# Replacements in a minibinder against a DUF2505 domain-containing protein

Our target was a DUF2505 domain-containing protein from Nocardiaceae.

Target sequence: MPRKFDHTVPSTLSAAQVHAALTTEGYWQARLDAIGGPKATLDEVVVQGDTPDTRTVRAAMTQAIAEEFLPSALTSIRSGDLVIRRVESWGSLDAQGSAGRFEAKVEGAPATITGTLTLRSTGSGCTMTATGAAEVKVPLIGGKIESAVIEHILALIDAEQEFTDTWAPEHT

Starting binder: MRYRIEEDEEDEEGLTPGQRRILRLLRFVQREARRIYEENGYSYAALNQALIMLAFVLKEAARNA

In silico complex, binder last:
């Protein structure tokens, strides 16, 4: 059974500033370079629309993690390189903010992560909310693995927003 | 919240030896990830290390599913 999560990160940037960053050339590569690890690649970024109220983005990313980075405590686990594929997309900006989606899949493992993103204006900035689920199809223990995956997802969401908060003022 | 989650024998009831090994590996990885975050925050290096460890749990689970 999929394990659900709901996580909200505040920002002092306006929703318009965050959306502008998400749709600015170079944002996805810069974010990936900062957080994505040594073999991360930006497979595709598609920005459409001439104005914020029509502008959308879709980004696809791949992260390959080589076995040689395995901590010595895990030396009994030799499964080849790990490949994670991620897609994130955002709709146009309106008075309330924007809406997005994310997906991640681990090739060769029974793990899928999906969800929605909500960027919402506040009086002093905005909030970014991720609502989603992690599913690990392993009998009896899949739920415990899902909990660990979610813990990592929450950490990543915090780090990505911190990156955006730092990057956006300098580039938009 | 970042504190140790108590383990008990009921978590292992009815598991195969392979499933028990995966569960024990997961518990080790969760403790290590929490320690790394506690010591380093959510830096790029800390997130990458935690991802690597979790990914090997997933690969082991796939081999034993």

Every structure and binding outcome here was predicted by computer, not measured.

## A50G

Upon A50G, the complex was predicted to form more readily. Both residues, in the binder's second helix, only grazed target H152. However, binder Y37 now packed against that histidine, and binder Y44 against target R31 and L156, so losing the methyl group may have let neighbours settle. This mutant became the template, our running best.

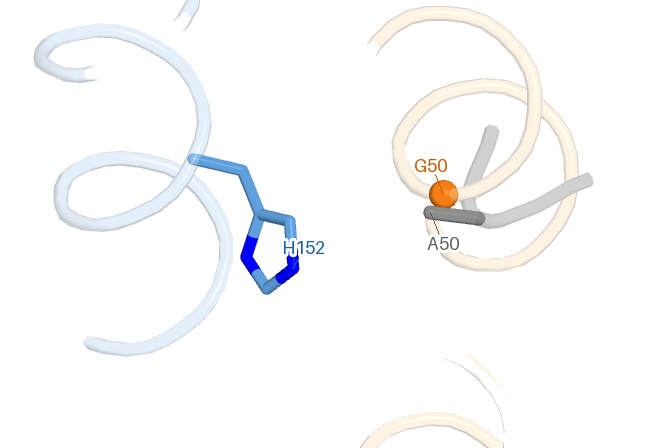
A50G beside target H152, with the old side chain gray, the new one orange and target residues blue. In every panel, a dashed line is a polar contact in that particular model; the text follows the consensus of the predictions, so the two can differ.

## L58Y

L58Y appeared detrimental to predicted binding. In the second helix, leucine had rested against target A111, V136 and I145. Tyrosine hydrogen-bonded to the target's E135 backbone but lost I145, perhaps fitting this nonpolar patch less well.

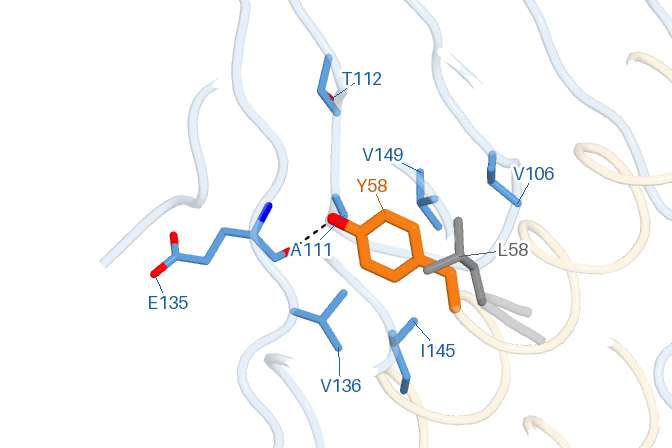
L58Y with target A111, E135, V136 and I145.

## A55Y

Next came A55Y, which greatly weakened predicted affinity. Alanine had nestled against target L82 and I84. Tyrosine left I84 and reached target G80 and D81, suggesting that the ring had no room in alanine's place.

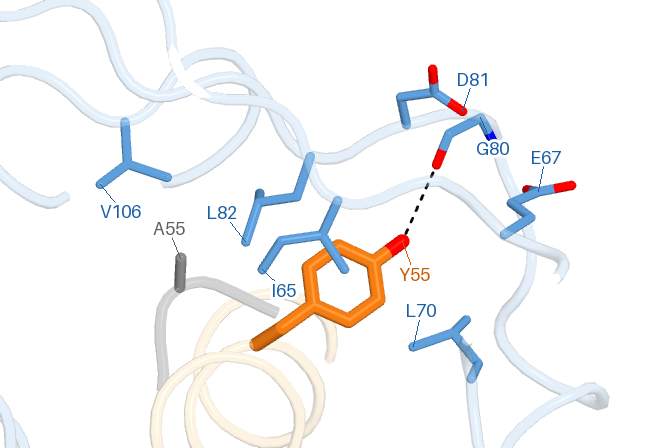
A55Y with target G80, D81 and L82.

## L47E

After L47E, the binder was expected to bind far more loosely. Leucine had covered target A155 and L156. Glutamate hydrogen-bonded to target H152 but gave up L156, and putting a charge against nonpolar surface was probably costly.

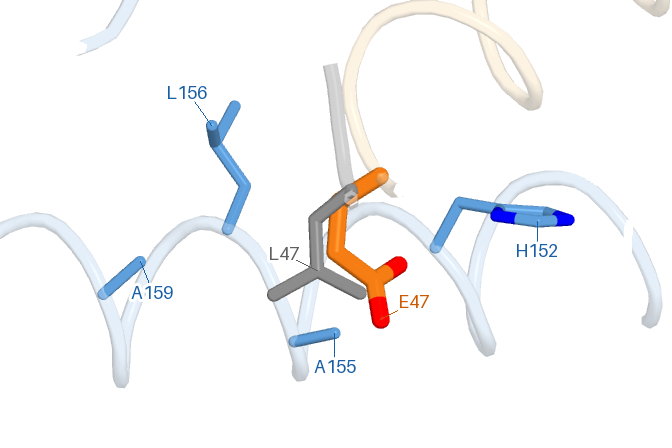
L47E with target H152, A155 and L156.

## L58F

The L58F variant lost a great deal of predicted affinity. Phenylalanine kept leucine's partners and added target V106 and V149, so the contacts alone did not explain it. With tyrosine also faring worse, we might infer that rings fitted this site poorly.

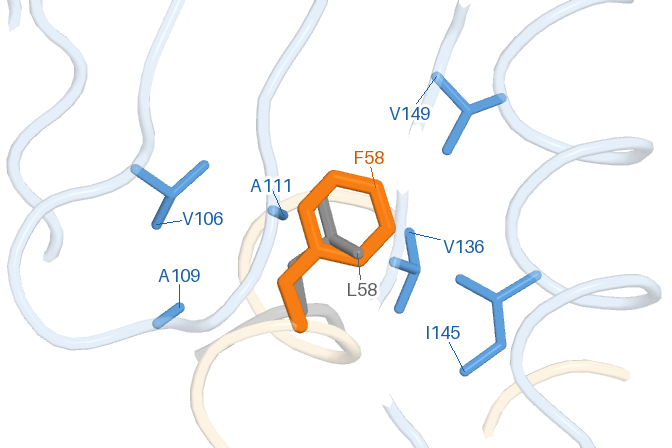
L58F with target V106, A111, V136, I145 and V149.

## L26V + A62I + R63I

Upon L26V + A62I + R63I, the modelled complex formed less readily. Binder V26, in the first helix, still met target K144 and I145, and I62 leaned on target A109 and P110. Binder position 63 lost its hydrogen bond to the target's R78 backbone, and the whole binder shifted. No single replacement could be blamed.

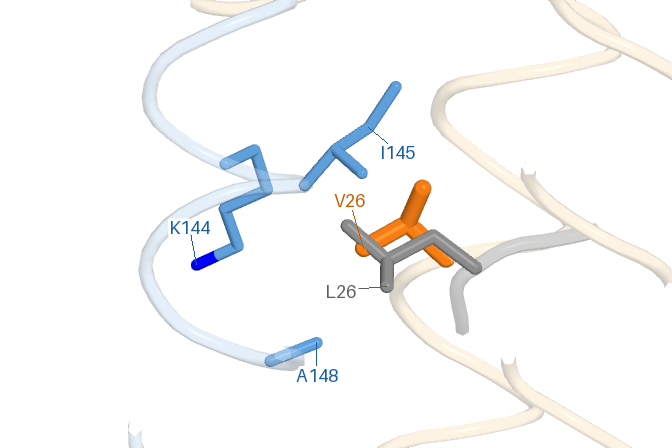
L26V with target K144, I145 and A148.

## D11E + G50N + L51Y

D11E + G50N + L51Y appeared inconsequential for predicted binding. Binder E11, in a loop, formed a salt bridge with target K144, while Y51 traded target L156 for Q63, I84 and H152. Binder N50 hydrogen-bonded to H152 as binder Y37 let go of it. Gains and losses may have cancelled, and the template stayed.

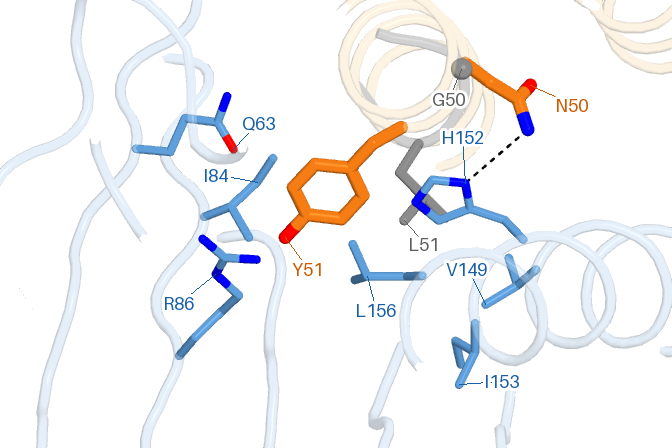
L51Y and G50N with target Q63, I84, H152 and L156.

## Y3F

Now consider Y3F, which improved predicted affinity. Tyrosine, in the binder's N-terminal loop, had made no lasting contact, whereas phenylalanine lay against target E151, H152 and A155. The binder's R4 backbone also hydrogen-bonded to E151, and its E6 paired with target K144. Shedding the hydroxyl plausibly let the ring tuck in and anchor the loop. This mutant became the template.

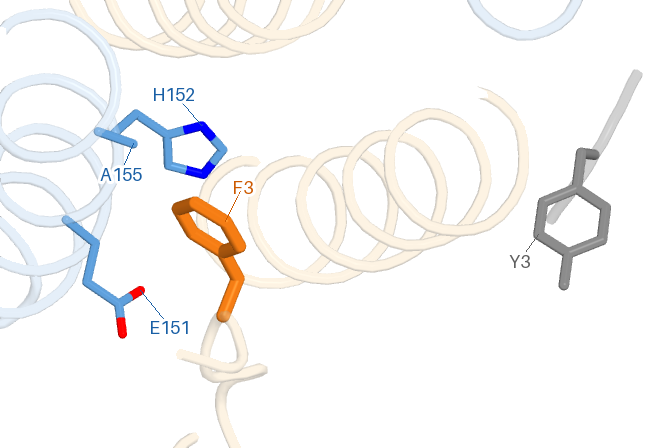
Y3F with target E151, H152 and A155, the old binder overlaid on the new arrangement.

## A45G

After A45G, the model suggested looser binding. Both residues merely brushed target A34 and I35, so contacts offered no explanation. Glycine can destabilize a helix, and here there may have been no compensating gain.

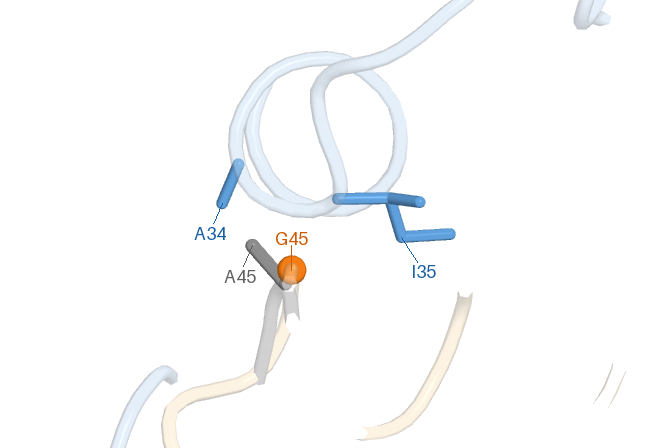
A45G beside target A34 and I35.

## F3M + R4Y + E60D

The F3M + R4Y + E60D variant lost much of its predicted affinity. Methionine only skimmed the patch that binder F3 had covered, although Y4 kept the backbone bond to target E151. The shorter D60 lost the hydrogen bond to target S79, and binder E6 left target K144. Any of these losses could have contributed.

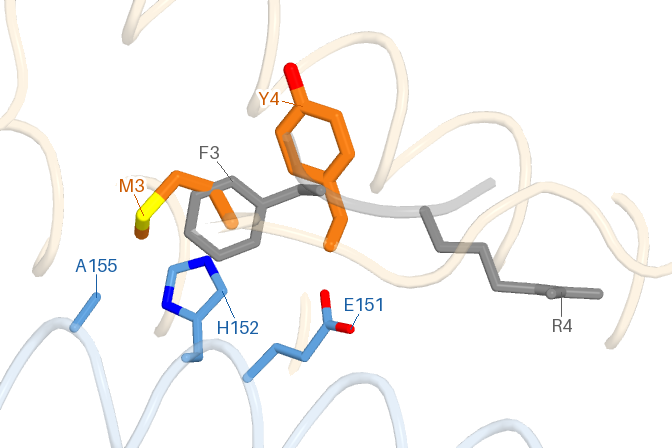
F3M and R4Y with target E151, H152 and A155.

## D11S + L26V + E32D

Upon D11S + L26V + E32D, the complex was predicted to form far less readily. Serine gave up the salt bridge to target K144, binder V26 kept its partners, and binder position 32 remained out of contact. The lost charge pair was a plausible cause, though never tested alone.

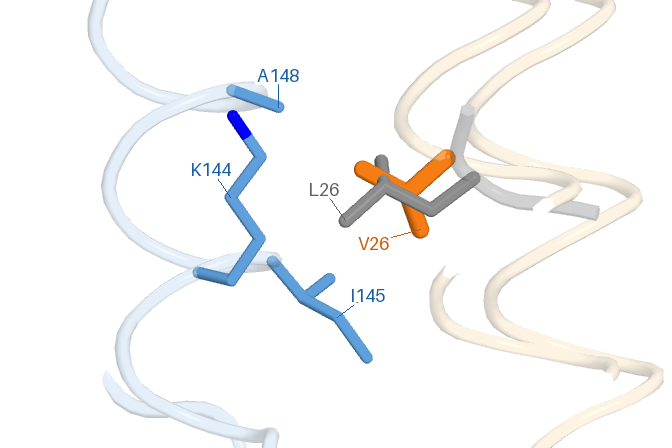
L26V beside target K144, I145 and A148.

## L51Q

L51Q appeared to make little difference to predicted binding, and the template stayed. Leucine had touched target H152 and L156. Glutamine left L156, met target I84 and hydrogen-bonded to target Q63 and H152, while binder F3 lost some packing. The site's polar partners may explain why it tolerated an amide.

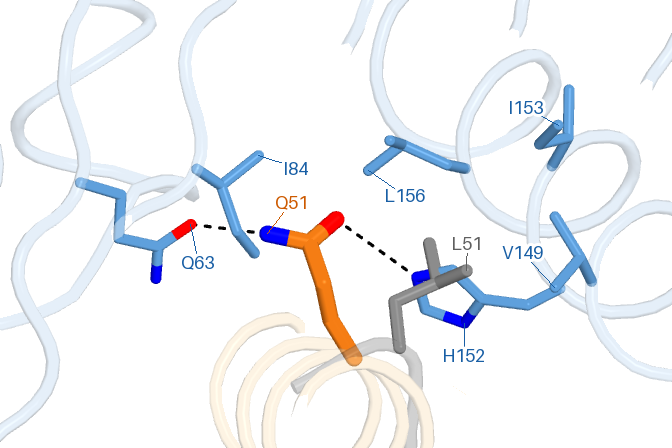
L51Q with target Q63, I84, H152 and L156.

## M1H + L51W + N64H

We come to M1H + L51W + N64H, which improved predicted affinity. Tryptophan left target H152, kept L156 and reached I84 and I113, while binder K59 regained a hydrogen bond to the target's S79 backbone. Neither new histidine made steady contact. Better filling of a hydrophobic pocket was thus a reasonable guess, but tryptophan's effect was not isolated. All three replacements entered the template.

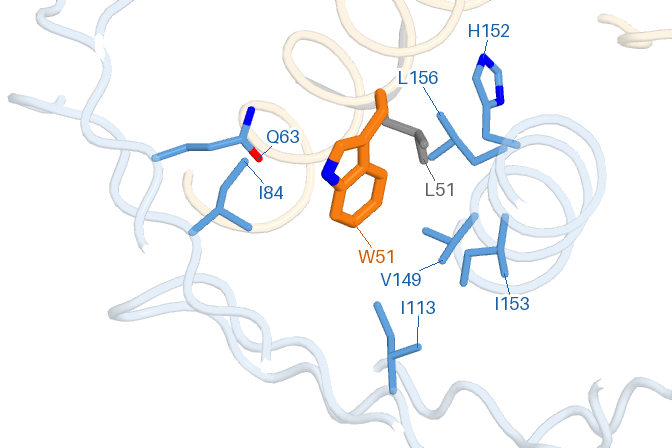
L51W with target I84, I113, H152 and L156.

## I52F

After I52F, the binder was expected to bind more loosely. Isoleucine had rested on target I65. Phenylalanine spread onto target Q63, A64, L82 and I84 as well, but binder A55 lost L82. The ring may have crowded its neighbours.

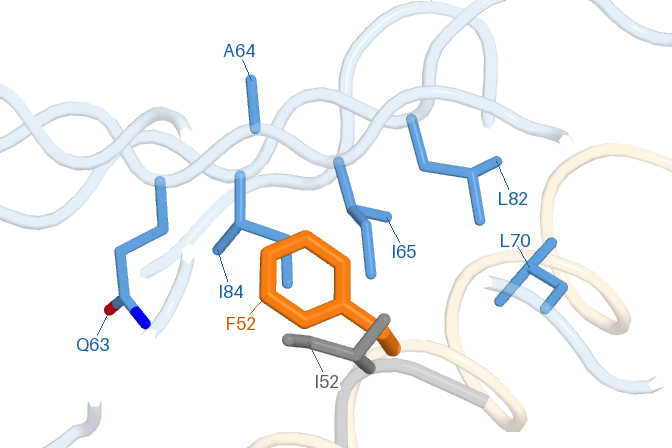
I52F with target Q63, A64, I65, L82 and I84.

## N48Y

The N48Y variant lost predicted affinity. Asparagine had sat against target I35, whereas tyrosine moved to target G36, G37, P38 and F69. Binder Y44 also lost target R31, so the extra bulk perhaps unsettled this end of the second helix.

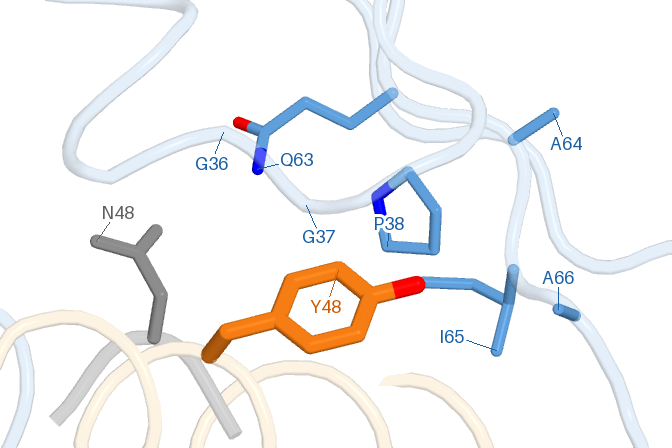
N48Y with target G36, G37 and P38.

## R4Q + Q19E + M53A

Upon R4Q + Q19E + M53A, the modelled complex formed much less readily. Binder position 4 lost its backbone bond to target E151. In the first helix, E19 lacked glutamine's amide donor and lost the hydrogen bond to the target's P139 backbone. Binder A53 no longer reached target P71 and L74. We could not separate these losses.

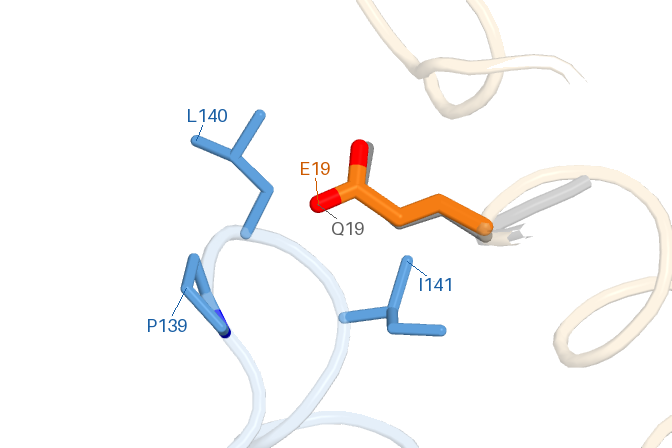
Q19E with target P139, L140 and I141.

## What this target wants from a binder

The best design carried M1H + Y3F + A50G + L51W + N64H. Its predicted binding was far better than the starting binder's, and its interface was modelled with confidence.

Final binder: HRFRIEEDEEDEEGLTPGQRRILRLLRFVQREARRIYEENGYSYAALNQGWIMLAFVLKEAARHA

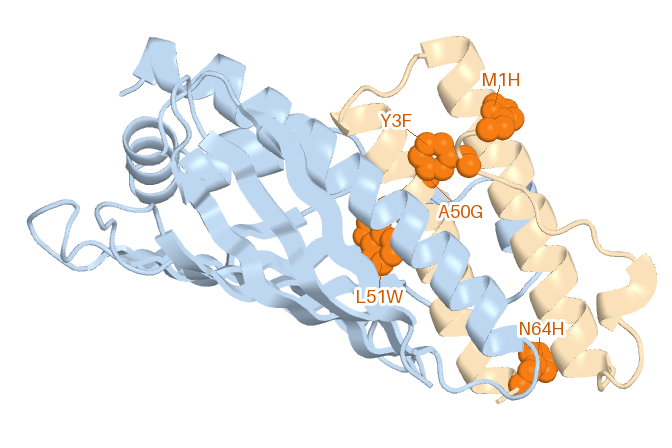
The final complex, with the target pale blue, the binder pale orange and side chains differing from the start as orange spheres.

The predictions favored a largely hydrophobic face on the binder's second helix, with sizes matched to each site. Y44 spanned target R31, I35 and L156, L47 covered target A155, and L58 fitted against target A111 and V136. Glycine was preferred to alanine at binder position 50, but not at 45. Position 51 tolerated glutamine, and the best design placed tryptophan there, against target I84, I113 and L156.

Outside that helix, they favored phenylalanine at binder position 3, against target E151, H152 and A155. With less certainty, since the evidence came from combined replacements, they supported keeping an acid at binder position 11 for target K144, Q19 for the target's P139 backbone, M53 for target P71 and L74, and E60 for target S79.

They argued against glutamate at binder position 47, tyrosine at 48 or 55, phenylalanine at 52, and either ring at 58. Those aromatic side chains all reached new target residues yet lowered predicted affinity, so a good fit seemed to matter more than a wider reach.